# Antibody substitutions at a loop-rich site on a DUF2849 domain-containing protein

A tryptophan set in a strand marked the site on the target, a DUF2849 domain-containing protein. Much of the remaining site consisted of loops, and acidic residues were plentiful. The binder was an antibody Fv.

Target sequence: MKLLTGNDLASGDVTWWTGAGWSRHVEDAVDVGEHGEATAREEEAARRVNGPYVIDATDTPEGPRPAHIKDRIRALGPTVRPDLTLKPADPNAGSWVI

Starting Fv: VH: QVQLQESGPGLVKPSETLSLTCTVSGFSIDEGVIHWVRQAPGKGLEWLGVILYNGSHRYNTPFTSRLTISVDTSKNQFSLKLSSVTAADTAVYYCARLRYSALNHWGQGTLVTVSS VL: EIVLTQSPDFQSVTPKEKVTITCRASQSIGTSLHWYQQKPDQSPKLLIKHASILMSGIPSRFSGSGSGTDFTLTINSLEAEDAATYYCQQDYTKLPTFGQGTKLEIK

Predicted complex (target, then binder):
Amino acid sequence: MKLLTGNDLASGDVTWWTGAGWSRHVEDAVDVGEHGEATAREEEAARRVNGPYVIDATDTPEGPRPAHIKDRIRALGPTVRPDLTLKPADPNAGSWVI
Amino acid sequence: QVQLQESGPGLVKPSETLSLTCTVSGFSIDEGVIHWVRQAPGKGLEWLGVILYNGSHRYNTPFTSRLTISVDTSKNQFSLKLSSVTAADTAVYYCARLRYSALNHWGQGTLVTVSS
Amino acid sequence: EIVLTQSPDFQSVTPKEKVTITCRASQSIGTSLHWYQQKPDQSPKLLIKHASILMSGIPSRFSGSGSGTDFTLTINSLEAEDAATYYCQQDYTKLPTFGQGTKLEIK
């Protein structure tokens, strides 16, 4: 599957395309298939996202998992504040990344 | 545990505005991606629109002039307003949460009847 | 707009039989196709996402397949509780759409 990611213009937070808007949570992302590049261009032109790009991911019952570790790290959100990370109390967050 | 509950008046007069709320619990409001879907009696599902916790939204094309979807994070509520209703707007209205790349959690639905 | 056309609209079925429901998209949607079950007077329930991924807690008699324009939901050994209306839904584009539904009734 293919995911579309970028950064929020105001906060700089990592965001993921949900089919109709942008979410901080990779679990909300949809498969953009062959549409991803066109969606990225439209959303950037409309100034709804900064620096959008398409990545590869594995689809699982618990949500999409980015194929590359750099994108899995992005999906965790803030890493210096455990209470701000999108997987703060999950004991399996480290194993999900690796 | 994720829960969504729709509420609003059961009866609305033609030409008036239909107003509904979706009260959510079991997840942080800061994480919500909420879709609105309706179903006329004996008919199929019709997608109305989506709103994110930050107010970003998109409406189905036939509804762009009549539909307003909003969020109040202080109340854990998402709201829908549909103006200038007719009998064709009689339906069960659902809110549903996008999770794991699909509409994984649905409210019970609330029937709105448009009648004089 | 992507139109999803389900077949059949209605089917009367016998318990323990294999049932197949199809969904055809008006253009290629990859695997961005989801299946929902709706029992009378209940909310829709997600069964299968992305054409073939069975959701947690859904019985293994349900399966899905397909990609592109042609998709199939299969119930391998129908149980009486499976009497419901089934919907396919796509979110490949910014405008999600549903199929018209397939109603299964028990004979």

Nothing was measured in the laboratory: every structure was predicted and every effect judged by computation. Each trial made one substitution in the incumbent, the best design up to that point, and was compared with it. Binder residues are labelled heavy or light, and all others belong to the target. Numbering runs sequentially along each chain and follows no antibody scheme.

## 1. Light K94W

Light Lys94, in CDR-L3, lay against the target's Trp17 and formed salt bridges with Glu42 and Glu43, close to the like-charged Arg48. Given K94W, the model expected diminished binding, and the incumbent stood. The variant could not be placed reliably on the target, so poor accommodation of the bulky indole remained a conjecture.

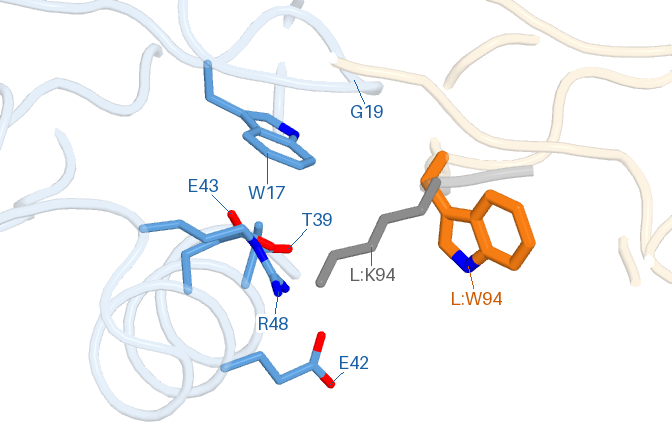
Light K94W, with the old side chain gray, the new one orange, and target residues including Trp17, Glu42, Glu43 and Arg48 blue. These views use one predicted model apiece and draw its polar contacts as dashes; the text follows the consensus of the predictions, so the two can differ.

## 2. Light S32N

Light Ser32, in CDR-L1, hydrogen-bonded to the backbone of Asp31. S32N improved predicted affinity and was carried forward. Asparagine kept the bond and also rested against Asp31, suggesting that a somewhat larger polar side chain filled the space better.

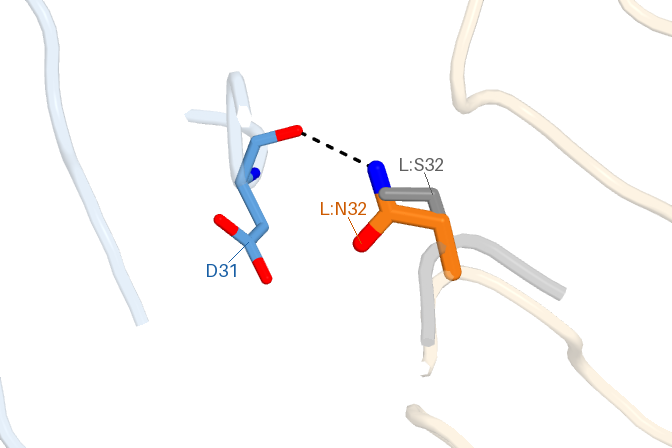
Light S32N beside target Asp31.

## 3. Light N32H

Histidine next replaced light Asn32, which touched Asp31 and bonded to its backbone. N32H was roughly binding-neutral in the prediction, so asparagine stayed. Histidine reproduced both contacts and apparently served the same role. Light Tyr92 gained hydrogen bonds to Glu34 and His35 without evident benefit.

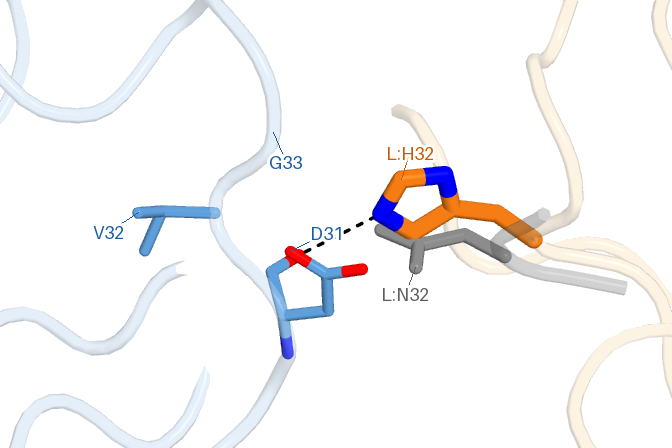
Light N32H with target Asp31, Val32 and Gly33.

## 4. Light K94Y

Light Lys94 still leaned on Trp17 and paired with Glu42 and Glu43. With K94Y, the model expected improved binding, and the variant became the incumbent. Tyrosine hydrogen-bonded to Trp17 and Thr39 while fitting against both and against Gly19. A ring bearing a hydroxyl seemed to offer more here than the salt bridges it displaced.

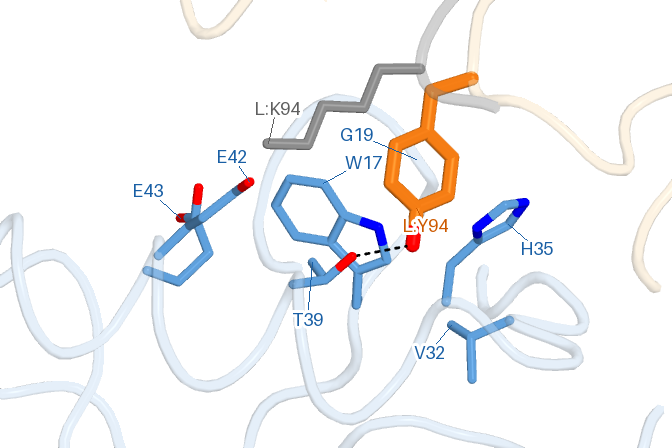
Light K94Y among target Trp17, Gly19, Thr39, Glu42 and Glu43.

## 5. Heavy S56M

Heavy Ser56, in CDR-H2, only grazed Ala20 and Gly21. S56M weakened predicted affinity and was set aside. Methionine made fuller contact with Gly21, so the contacts did not explain the decline; the antibody loop may have preferred a small residue.

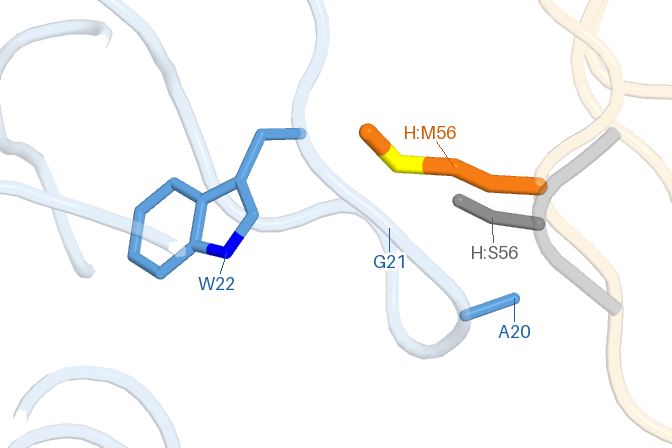
Heavy S56M near target Ala20, Gly21 and Trp22.

## 6. Heavy R99F

Heavy Arg99, in CDR-H3, lay against Glu27 and formed a salt bridge with Asp28, both in a target helix. R99F was a large loss for modelled binding, and arginine was retained. Phenylalanine still met Glu27, and light His50 gained contact with Asp31, but the salt bridge disappeared. This acidic patch probably needed a positive partner.

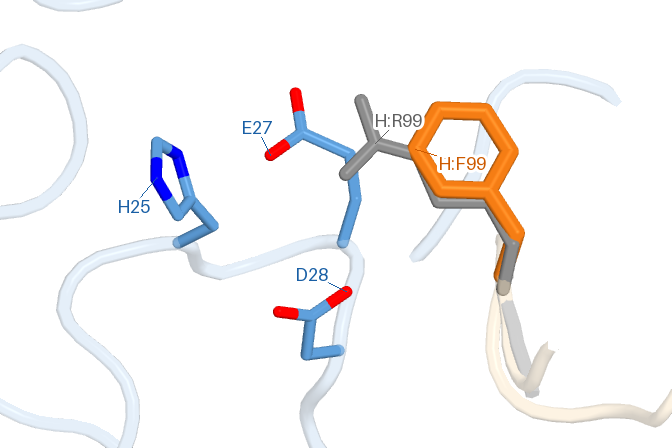
Heavy R99F with target His25, Glu27 and Asp28.

## 7. Light H50R

Light His50, in CDR-L2, sat against Asp59 and hydrogen-bonded to it. Given H50R, the model expected greatly diminished binding, so histidine stayed. No dependable arrangement of the complex emerged. Although arginine complements aspartate in charge, it may have been too long for this position.

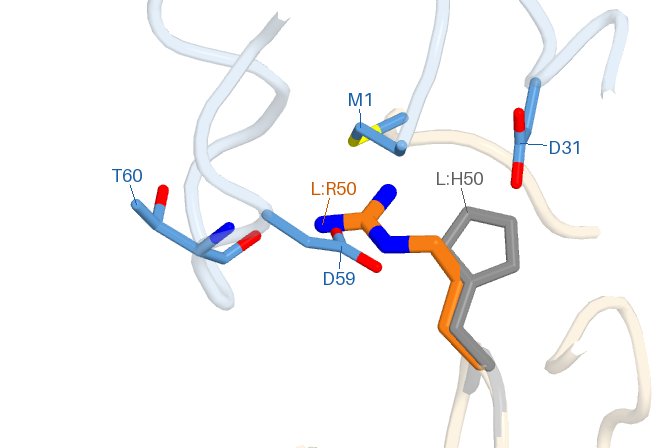
Light H50R laid onto the earlier design's pose, with target Met1, Asp31, Asp59 and Thr60.

## 8. Heavy N104L

Heavy Asn104, in CDR-H3, had no consistent contact with the target. N104L improved computed affinity and joined the incumbent. Leucine likewise made no lasting contact, but light Met55 now rested on Pro61. The benefit was presumably indirect, perhaps arising from the shape of CDR-H3 or the fit between the two chains.

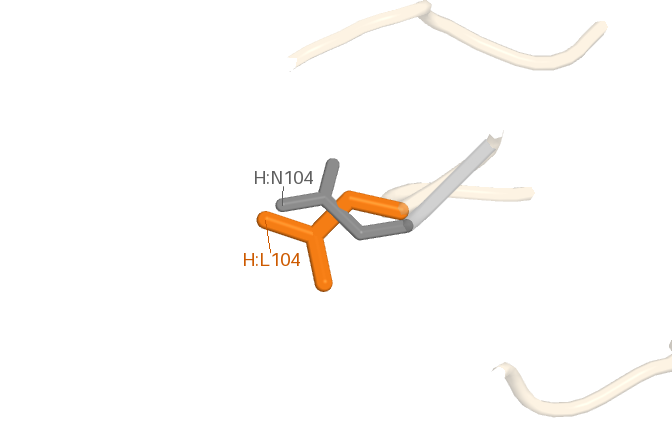
Heavy N104L, with no target residue near enough to be drawn.

## 9. Light Y94V

Light Tyr94 contacted Trp17, Gly19 and Thr39, with hydrogen bonds to the first and last. Y94V was a predicted loss for binding and was not kept. Valine merely brushed Trp17 and Gly19, and light Tyr92 lost its backbone hydrogen bond to His35. The short, branched side chain apparently lacked the necessary reach.

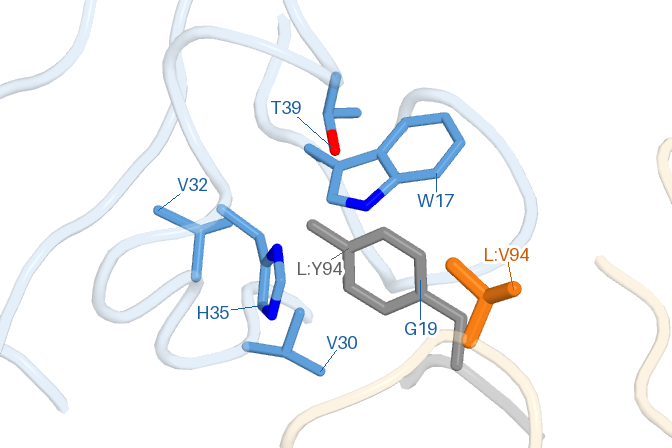
Light Y94V with target Trp17, Gly19, His35 and Thr39.

## 10. Light Y94M

Methionine then replaced light Tyr94, the hydrogen-bonding partner of Trp17 and Thr39. For Y94M, the model expected much poorer binding, and tyrosine remained. Methionine retained only the packing against Trp17. Elsewhere, heavy Val33, heavy Arg58 and heavy Leu98 lost their respective contacts with Thr18, Gly19 and Val30, suggesting that a flexible chain seated the Fv less well than the phenol ring.

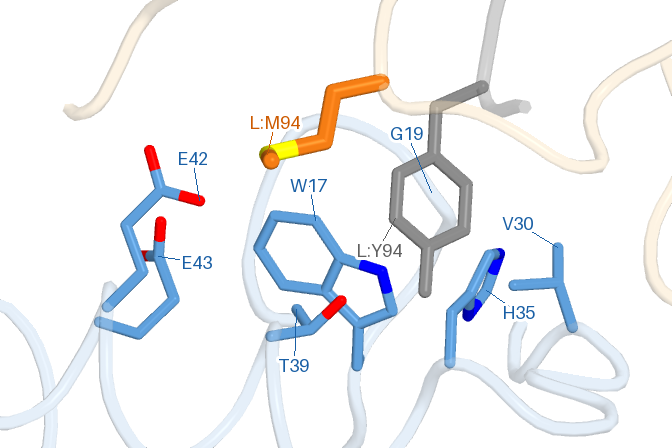
Light Y94M with target Trp17, Gly19, Val30 and Thr39.

## 11. Light Y94G

This substitution removed the side chain through which light Tyr94 met Trp17, Gly19 and Thr39. Y94G sharply weakened predicted affinity and was discarded. Glycine held no stable contact, while heavy Leu98 parted from Val30, light Met55 from Pro61, and light Ser56 from Glu62. Such scattered losses suggested that tyrosine helped to orient the whole binder.

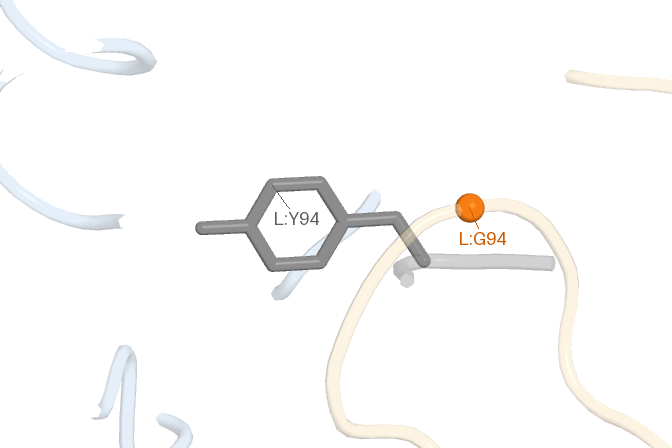
Light Y94G, with the old binder laid onto the new pose and no target residue close enough to be drawn.

## 12. Heavy S56N

Heavy Ser56 lay at the fringe of Ala20 and Gly21. S56N was a large loss for computed binding, so serine stayed. Asparagine made the same marginal contacts, leaving the result unexplained. Since methionine had also fared worse than serine, small size may have mattered more than polarity.

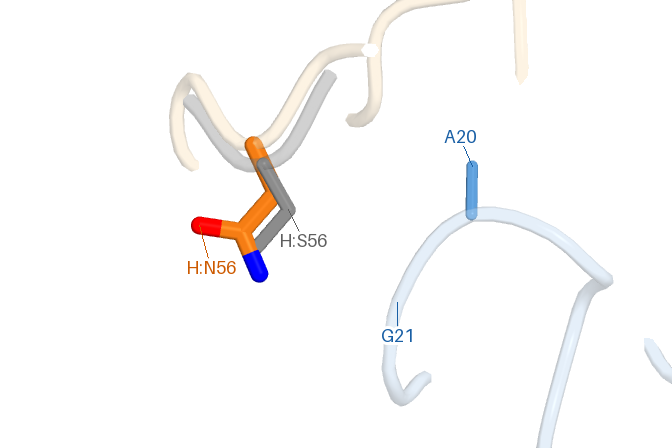
Heavy S56N beside target Ala20 and Gly21.

## 13. Heavy V33W

Heavy Val33, in CDR-H1, nestled against Thr18 and Asp28. Given V33W, the model expected severely diminished binding, and valine was kept. The variant's placement was uncertain. A plausible reading was that tryptophan overfilled a space suited to a compact side chain.

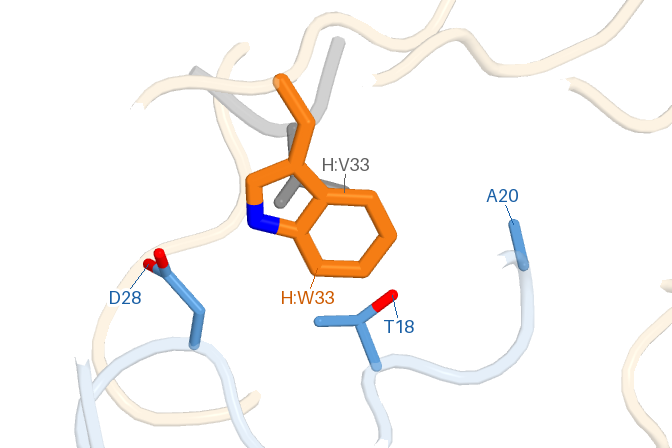
Heavy V33W with target Thr18, Ala20 and Asp28.

## 14. Heavy R58E

Heavy Arg58, in CDR-H2, hydrogen-bonded to the backbone of Gly19. R58E greatly weakened modelled affinity and was dropped. Glutamate touched Ala20 instead, heavy Leu98 lost Val30, and light Tyr94 lost both its bond and its packing with Thr39. A carboxylate cannot donate a hydrogen bond as arginine does, and its charge probably suited the acidic target poorly.

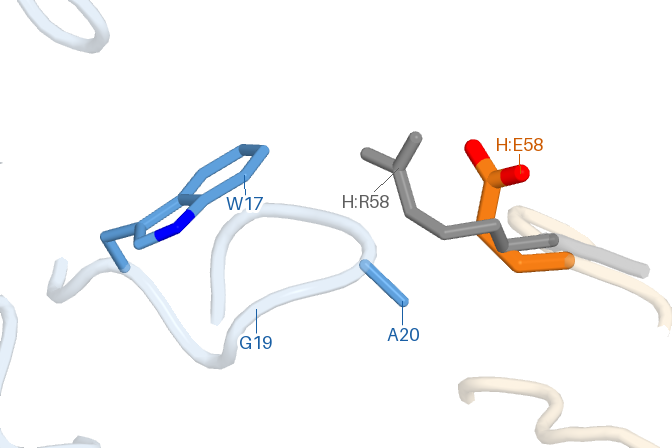
Heavy R58E with target Trp17, Gly19 and Ala20.

## 15. Heavy N54I

Heavy Asn54, in CDR-H2, made only glancing contact with Trp22. N54I was a large predicted loss for binding, and the incumbent stood. No trustworthy complex was available to explain it. Asparagine often supports tight turns, which a branched isoleucine might have disturbed here.

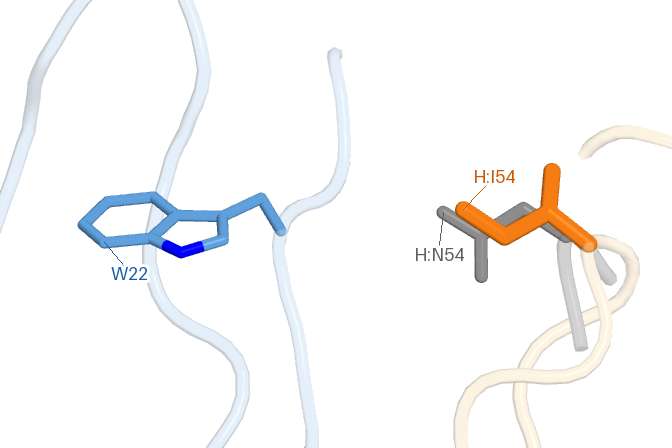
Heavy N54I near target Trp22.

## 16. Heavy D30A

Heavy Asp30, in CDR-H1, scarcely reached His25. With D30A, the model expected far weaker binding, so aspartate was retained. Alanine touched His25 just as faintly, and the contacts offered no explanation.

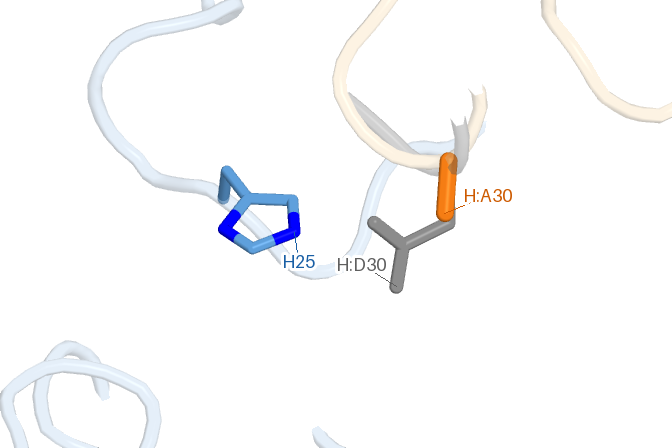
Heavy D30A near target His25.

## The resulting design and the preferences of the site

The best design was that of trial 8, combining light S32N, light K94Y and heavy N104L. Its predicted binding far exceeded that of the starting Fv, and its interface was modelled with confidence.

Final Fv: VH: QVQLQESGPGLVKPSETLSLTCTVSGFSIDEGVIHWVRQAPGKGLEWLGVILYNGSHRYNTPFTSRLTISVDTSKNQFSLKLSSVTAADTAVYYCARLRYSALLHWGQGTLVTVSS VL: EIVLTQSPDFQSVTPKEKVTITCRASQSIGTNLHWYQQKPDQSPKLLIKHASILMSGIPSRFSGSGSGTDFTLTINSLEAEDAATYYCQQDYTYLPTFGQGTKLEIK

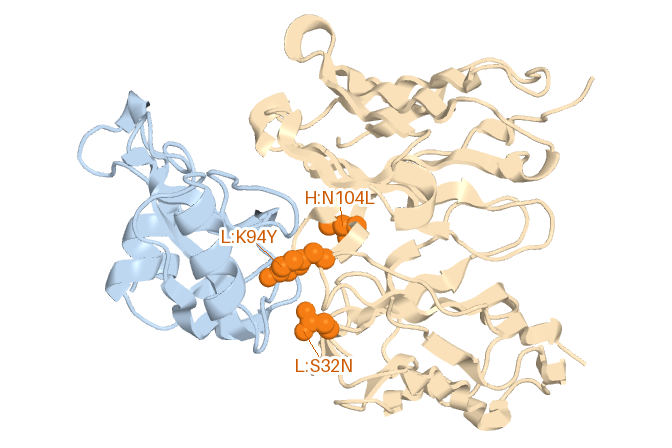
The final complex, with the target pale blue, the binder pale orange, and side chains differing from the start as orange spheres.

The predictions favored tyrosine at light 94, where it packed and hydrogen-bonded against Trp17 and Thr39, over lysine, tryptophan, valine, methionine and glycine. They favored arginine at heavy 99 for Asp28 and at heavy 58 for the Gly19 backbone, a compact valine at heavy 33, histidine at light 50 for Asp59, and asparagine or histidine at light 32 for Asp31. Leucine was preferred at heavy 104, apparently indirectly. Heavy Leu52, heavy Tyr100, light Lys49 and light Tyr92 also carried the modelled interface but were never varied.

The predictions argued against tryptophan at heavy 33, arginine at light 50, and removing or reversing the charge of those heavy-chain arginines. They also favored leaving heavy Asp30, heavy Asn54 and heavy Ser56 in place, since even residues that hardly met the target were costly to replace.